Side-chain edits to a minibinder against CheY

The target is CheY from Sporomusaceae, a response regulator of bacterial chemotaxis. Its site consists of a helix, a short loop and the following strand, which together offer hydrophobic side chains bordered by polar and charged ones.

Target sequence: MAAKILICDDSMLVRKKLRDILEQWDCEVFEAKNGLEGVDFYQVHKPETVLMDIVMPELDGLESLKRIKEYDPNARVIMLSSSGTSAKLIEALKCGAADFIQKPYTKEQIAKAIGR

Starting binder, 88 residues: SLEMMIRAALAMYMKQGREAKAKLQKLIKRLKKEGNTKEIQQQIKDSKELIEFIDVILKNAENDNKHPALHAQQLRFVVKLARVQLAQ

All structures and outcomes here are computed, so experiments might tell a different story.

The binder's second helix lays E49 and L50 against target I90, and F53 against target L93 and K94, with E49 also forming a salt bridge to K94. From the third helix, F77, V78, L81 and V84 cover a patch that includes target L89, I90, L93 and F100, while binder K80 pairs with target D99. Every edit is to the binder, and each trial is compared with the running best, initially the starting design.

Trial 1, Q73I/K80H, is computed to be unfavorable. Binder K80 forms a salt bridge with target D99, donates a hydrogen bond to the backbone of F100 and rests against that residue. Histidine keeps the packing and hydrogen-bonds to D99, but loses the salt bridge and backbone bond. Meanwhile, I73 only grazes target A98, where glutamine packed. Either edit could be responsible.

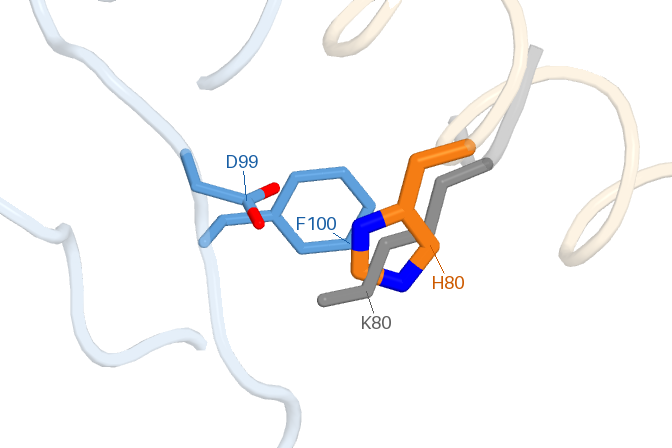
K80H beside target D99 and F100, with the old side chain in gray, the new one in orange and target residues in blue. Each close-up shows one of several predicted models, with close polar atoms joined by dashes; the discussion ignores those that don't recur across predictions.

Trial 2 makes K80V alone, and the modelled interface deteriorates. Valine still touches target F100, but its short, uncharged side chain can neither pair with D99 nor bond to the strand's backbone. This suggests that the lysine's amino group contributes something packing cannot replace.

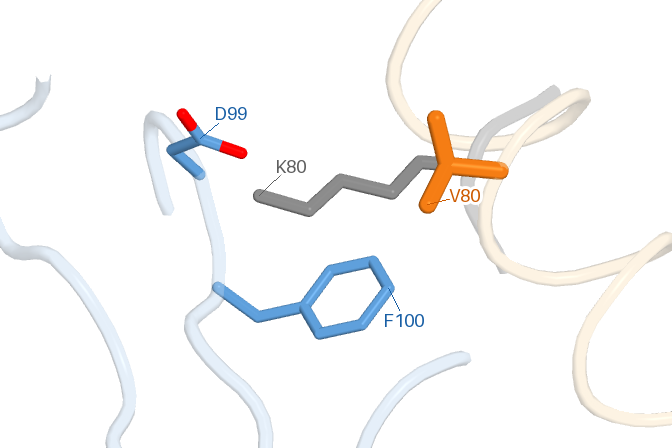
K80V with target D99 and F100.

In trial 3, L50I/F53Y is predicted to boost binding. Tyrosine lies against target L93 and K94 as phenylalanine did, adding a hydroxyl that may suit this partly polar border. I50 only brushes target S86 and I90, and binder Q74 now settles against L93. The effects of the two edits cannot be separated, and both enter the running best.

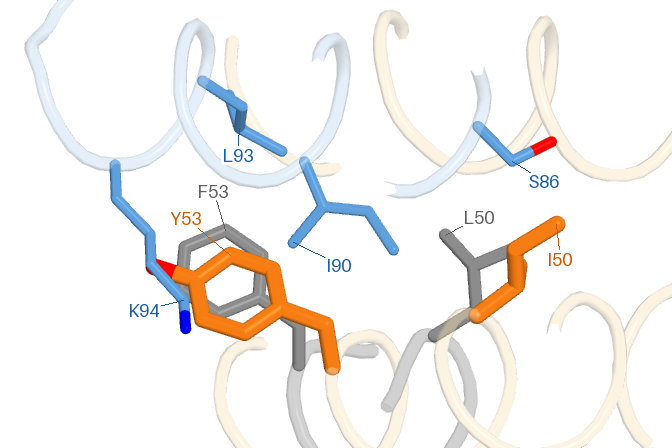
L50I/F53Y with target S86, I90, L93 and K94.

Trial 4, K80L, gives a poorer predicted binder. Leucine is longer than valine, yet it too keeps only the contact with target F100 and gives up the lysine's polar bonds. A salt bridge appears between binder E49 and target K94, apparently without making up the loss.

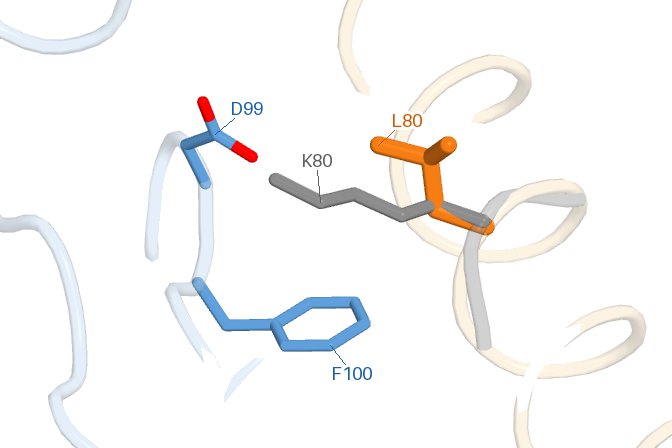
K80L with target D99 and F100.

With N65D in trial 5, predicted binding is essentially unchanged. This binder loop position has no lasting contact with the target as either asparagine or aspartate, so the new charge presumably has no partner there. The edit is not kept.

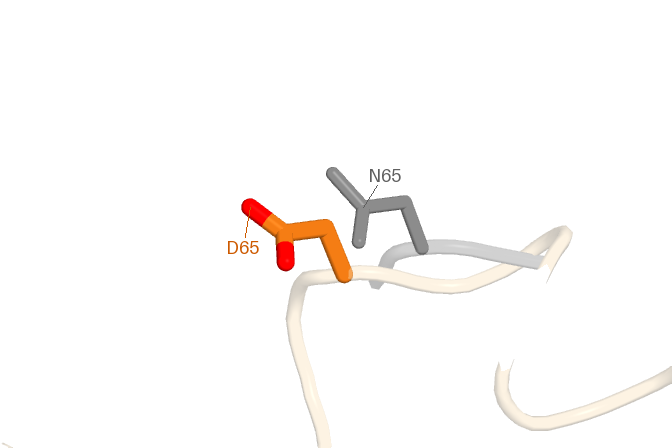
N65D, with no target residue near enough to be drawn.

Trial 6 introduces Y53R, and the modelled interface improves. Arginine preserves the packing against target L93 and K94, as its long hydrocarbon stem allows. It also brings a positive charge close to that of K94, which would ordinarily be a cost, so the contacts do not explain the gain. R53 is carried forward.

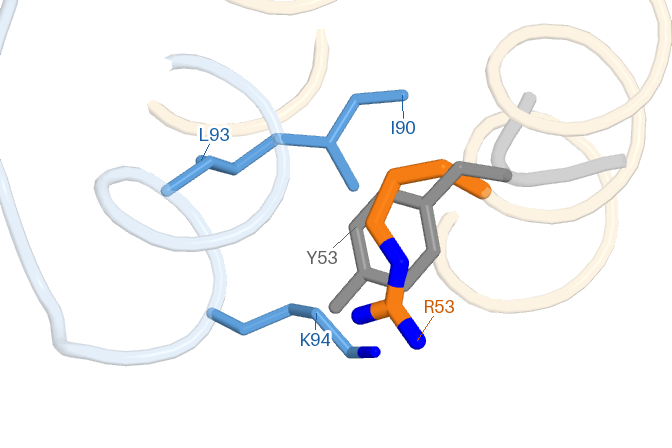
Y53R with target I90, L93 and K94.

Trial 7, I50M/K80Y, is predicted to diminish binding greatly. The binder can no longer be placed reliably on the target, so its new contacts are unknown. Replacing the partner of target D99 with a bulky neutral ring is a plausible cause, given the earlier edits at position 80, but methionine at 50 may contribute.

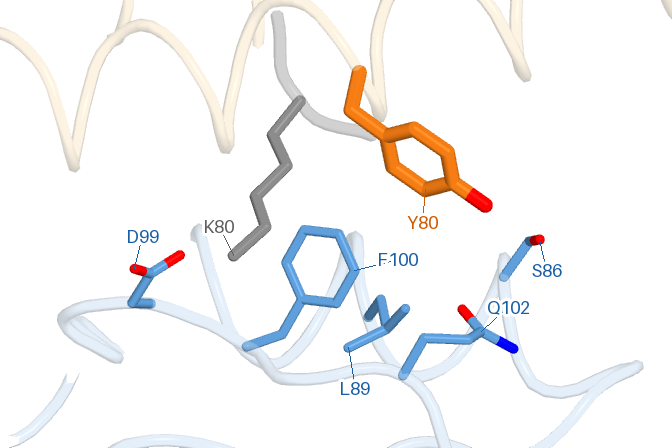
K80Y with target S86, L89, D99, F100 and Q102.

Q74L, in trial 8, is computed to be about neutral. Although more hydrophobic than glutamine, leucine makes only glancing contact with target L93. Elsewhere, binder Q85 gains a hydrogen bond to target S86 and binder F77 loses touch with target L89, changes that may offset each other. The running best retains Q74.

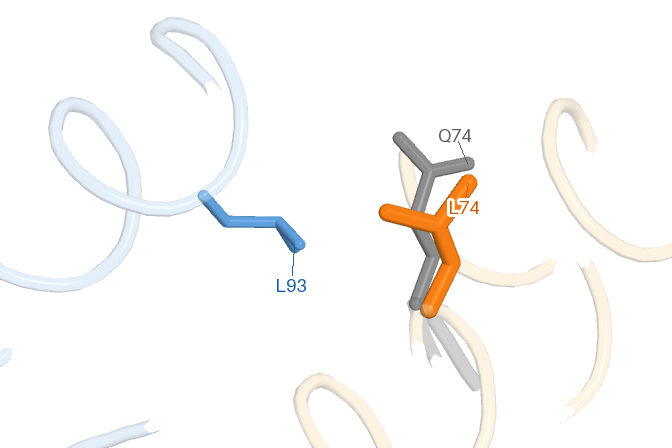
Q74L with target L93.

Trial 9 combines I50V/L81Q and yields a far poorer predicted binder. No dependable bound arrangement emerges. In the running best, L81 nestles among target S86, L89, I90 and F100, where a glutamine amide would probably shed water without finding enough hydrogen-bond partners. I50 has much lighter contact with the target, though its shortening cannot be ruled out as a cause.

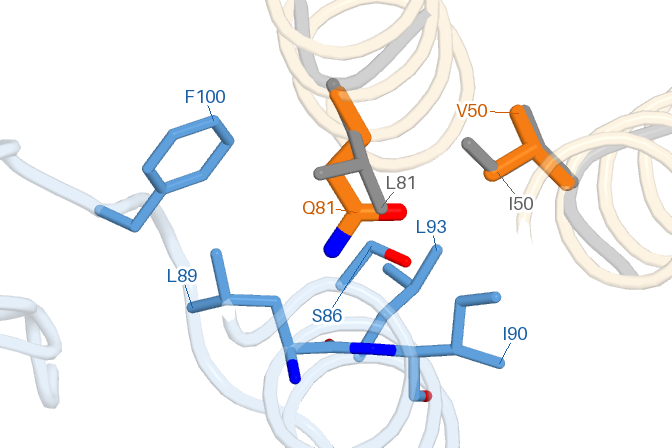
I50V/L81Q laid onto the earlier design's pose, with target S86, L89, I90, L93 and F100.

In trial 10, R76P is computed to be unfavorable. Binder R76 forms a salt bridge with target D99 in the running best, whereas proline makes no stable contact. Binder Q73 also comes away from target A98, and V78 from target L93. Proline lacks the backbone amide hydrogen that a helix uses, so these wider losses may reflect distortion of the third helix.

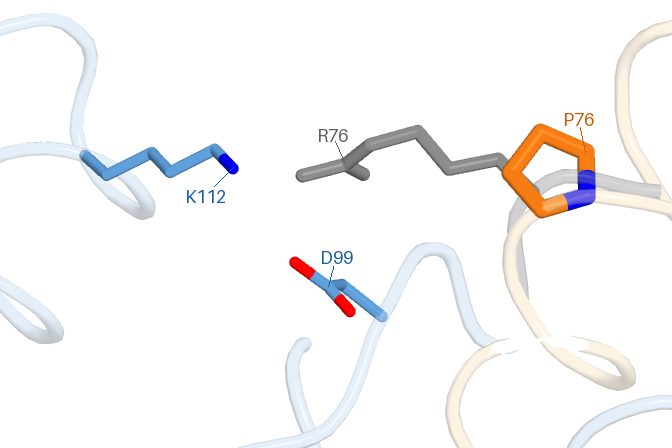
R76P with target D99 and K112.

Trial 11 makes V78E, and the modelled interface deteriorates sharply. Valine sits against target L93, while the glutamate variant has no trustworthy placement at all. Because the edit is made alone, the loss belongs to this position, and the likely reason is the cost of burying a carboxylate against a leucine.

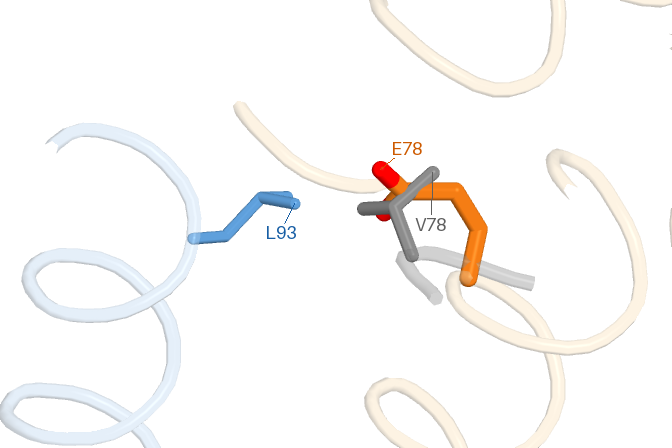
V78E with target L93.

L81F, in trial 12, is computed to be strongly unfavorable. Phenylalanine meets the same target residues as leucine, namely S86, L89, I90 and F100, but binder F77 loses its contact with L89. The larger, rigid ring may fit poorly and disturb its neighbor. Shape therefore seems to matter here even when the side chain stays hydrophobic.

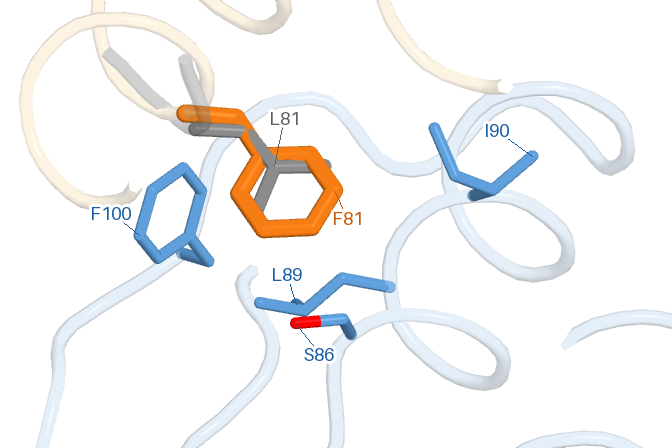
L81F with target S86, L89, I90 and F100.

Trial 13, F77M/V84L, produces a much poorer predicted binder. The F77 ring spans the target's helix, loop and strand, and methionine keeps part of that footprint but misses L89 and A98. L84 touches target F100 and Q102 as valine did. Binder Q74 also leaves target L93, while E49 gains contact with target I90 and Q88 bonds to target S86. Losing the ring is a reasonable explanation, but neither edit is tested alone.

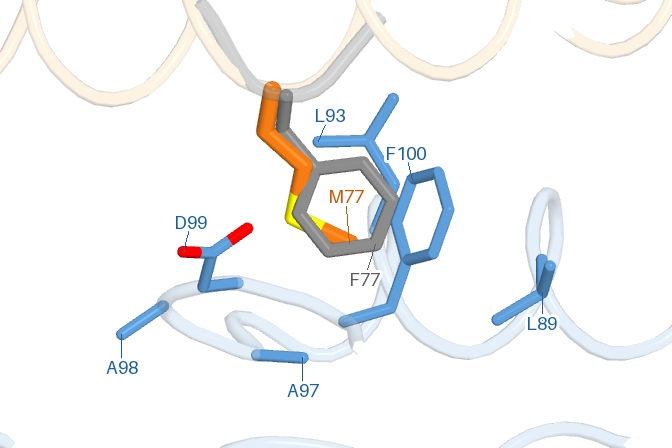
F77M with target L89, L93, A97, A98, D99 and F100.

In trial 14, V78I is computed to be favorable. Both side chains rest on target L93, and isoleucine's extra carbon may fill the space beside it more fully. That is an inference, since no new target partner appears and binder V84 actually loses contact with target Q102. I78 joins the running best.

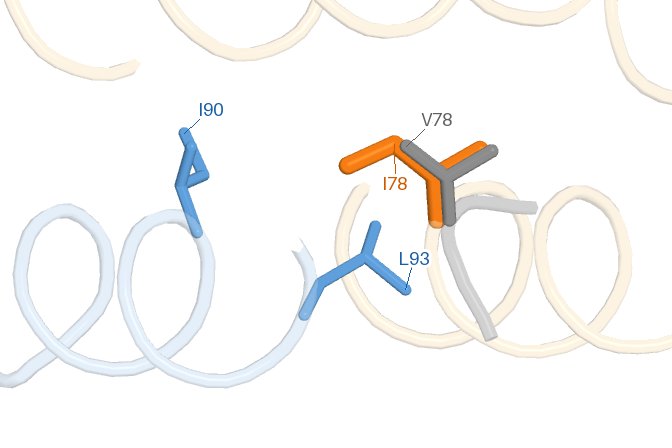
V78I with target I90 and L93.

Trial 15, E49G, leaves predicted binding about where it was. By now binder E49 only skims target A87 and I90, so removing its side chain probably sacrifices little. Glycine stays in faint contact with I90, and binder L81 no longer packs against target S86. The edit is not carried forward.

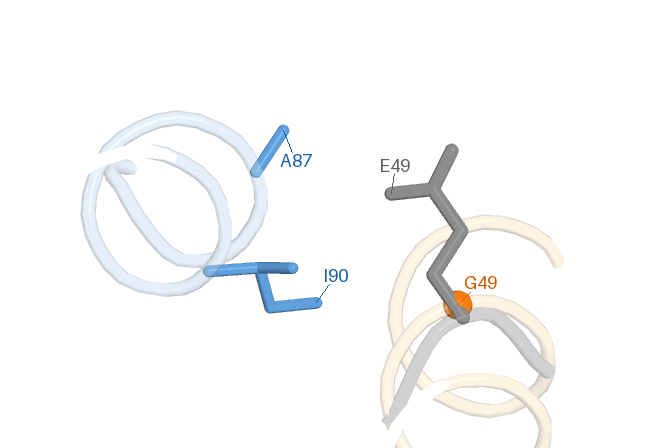
E49G with target A87 and I90.

Q74W, in trial 16, is predicted to diminish binding. Tryptophan lies against target L93 just as glutamine does, so the contacts offer no clear reason. Since leucine was tolerated here in an earlier running best, the bulk of the indole ring is a likelier problem than hydrophobicity itself.

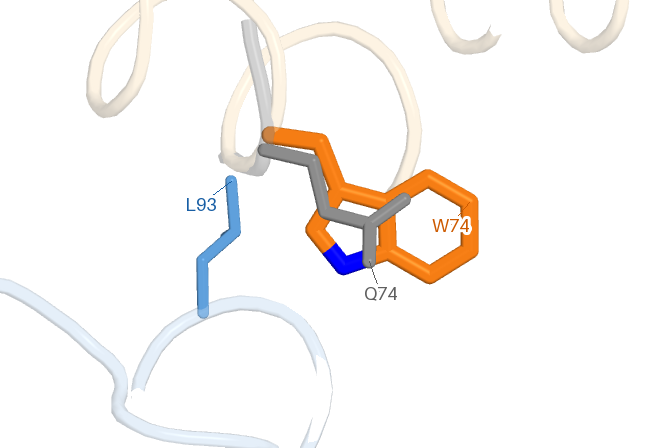
Q74W with target L93.

With R53M/L81P in trial 17, the modelled interface deteriorates severely. The binder's position on the target becomes uncertain. Proline removes the leucine that fits among target L89, I90 and F100 and may also bend the third helix. Methionine replaces the arginine lying along target L93 and K94, and its share of the loss is unknown.

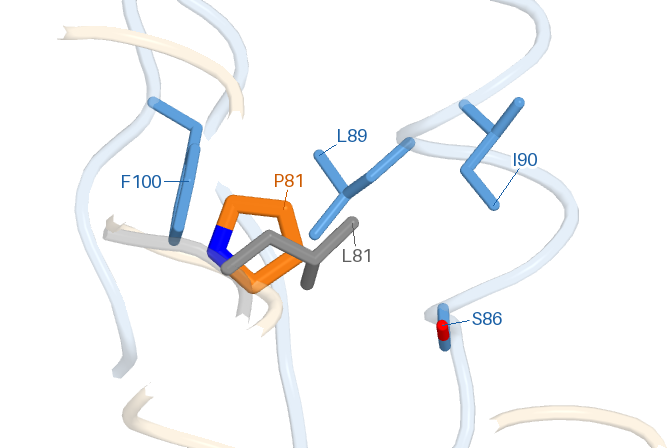
L81P laid onto the earlier design's pose, with target S86, L89, I90 and F100.

Trial 18, A20L/R53E, makes no appreciable difference to predicted binding. Position 20, in the binder's first helix, has no persistent target contact before or after. E53 turns the like-charge pairing with target K94 into a salt bridge and trades contact with L93 for I90, while binder V84 regains target Q102. Despite the attractive charge pairing, the two edits bring no net gain, and neither is kept.

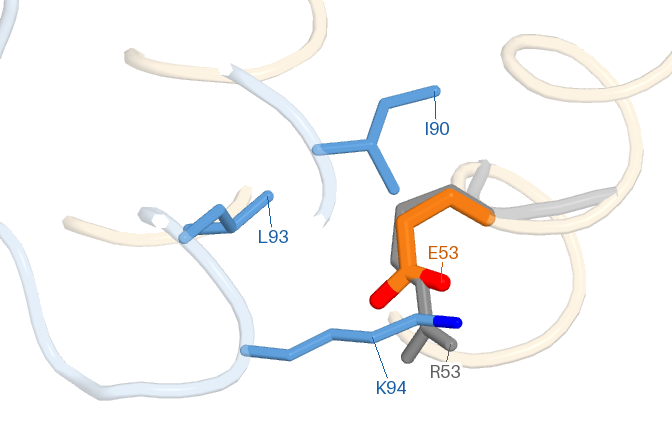
R53E with target I90, L93 and K94.

The overall best is the design from trial 14. It differs from the start by L50I/F53R/V78I and is a far better predicted binder, with a confidently modelled interface.

Final sequence: SLEMMIRAALAMYMKQGREAKAKLQKLIKRLKKEGNTKEIQQQIKDSKEIIERIDVILKNAENDNKHPALHAQQLRFIVKLARVQLAQ

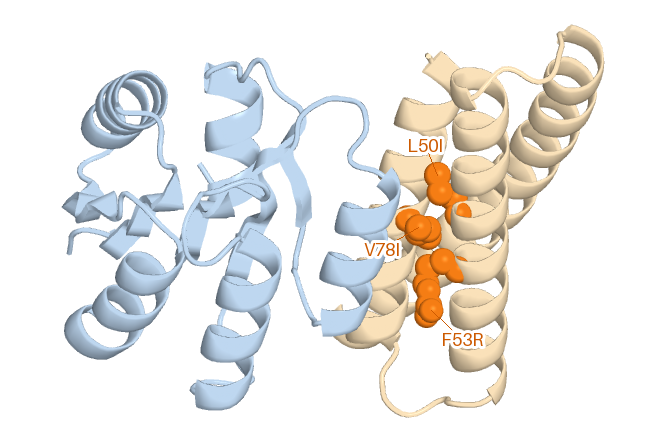
The whole final complex, with the target in pale blue, the binder in pale orange and side chains that differ from the start as orange spheres.

Against this target, the predictions favor a binder whose third helix presents closely fitted hydrophobic side chains. Phenylalanine at 77 reaches from target L89 and L93 across to F100, leucine at 81 sits among L89, I90 and F100, and isoleucine at 78 is preferred to valine against L93. Beside this core, they favor lysine at 80, which engages both target D99 and the backbone of F100. Binder D46, Q73, Q74 and V84 complete the rim, against target S86, A98, L93 and F100 respectively.

The second helix appears more tolerant. Position 49 can lose its side chain with little predicted effect, and position 53 accommodates long polar side chains of either charge beside target K94, so charge pairing alone is a poor guide there. The predictions argue against replacing K80, placing a negative charge at 78, putting large rings at 74 or 81, and introducing proline into the third helix. On the less direct evidence of paired edits, they also favor keeping position 81 nonpolar and position 77 aromatic.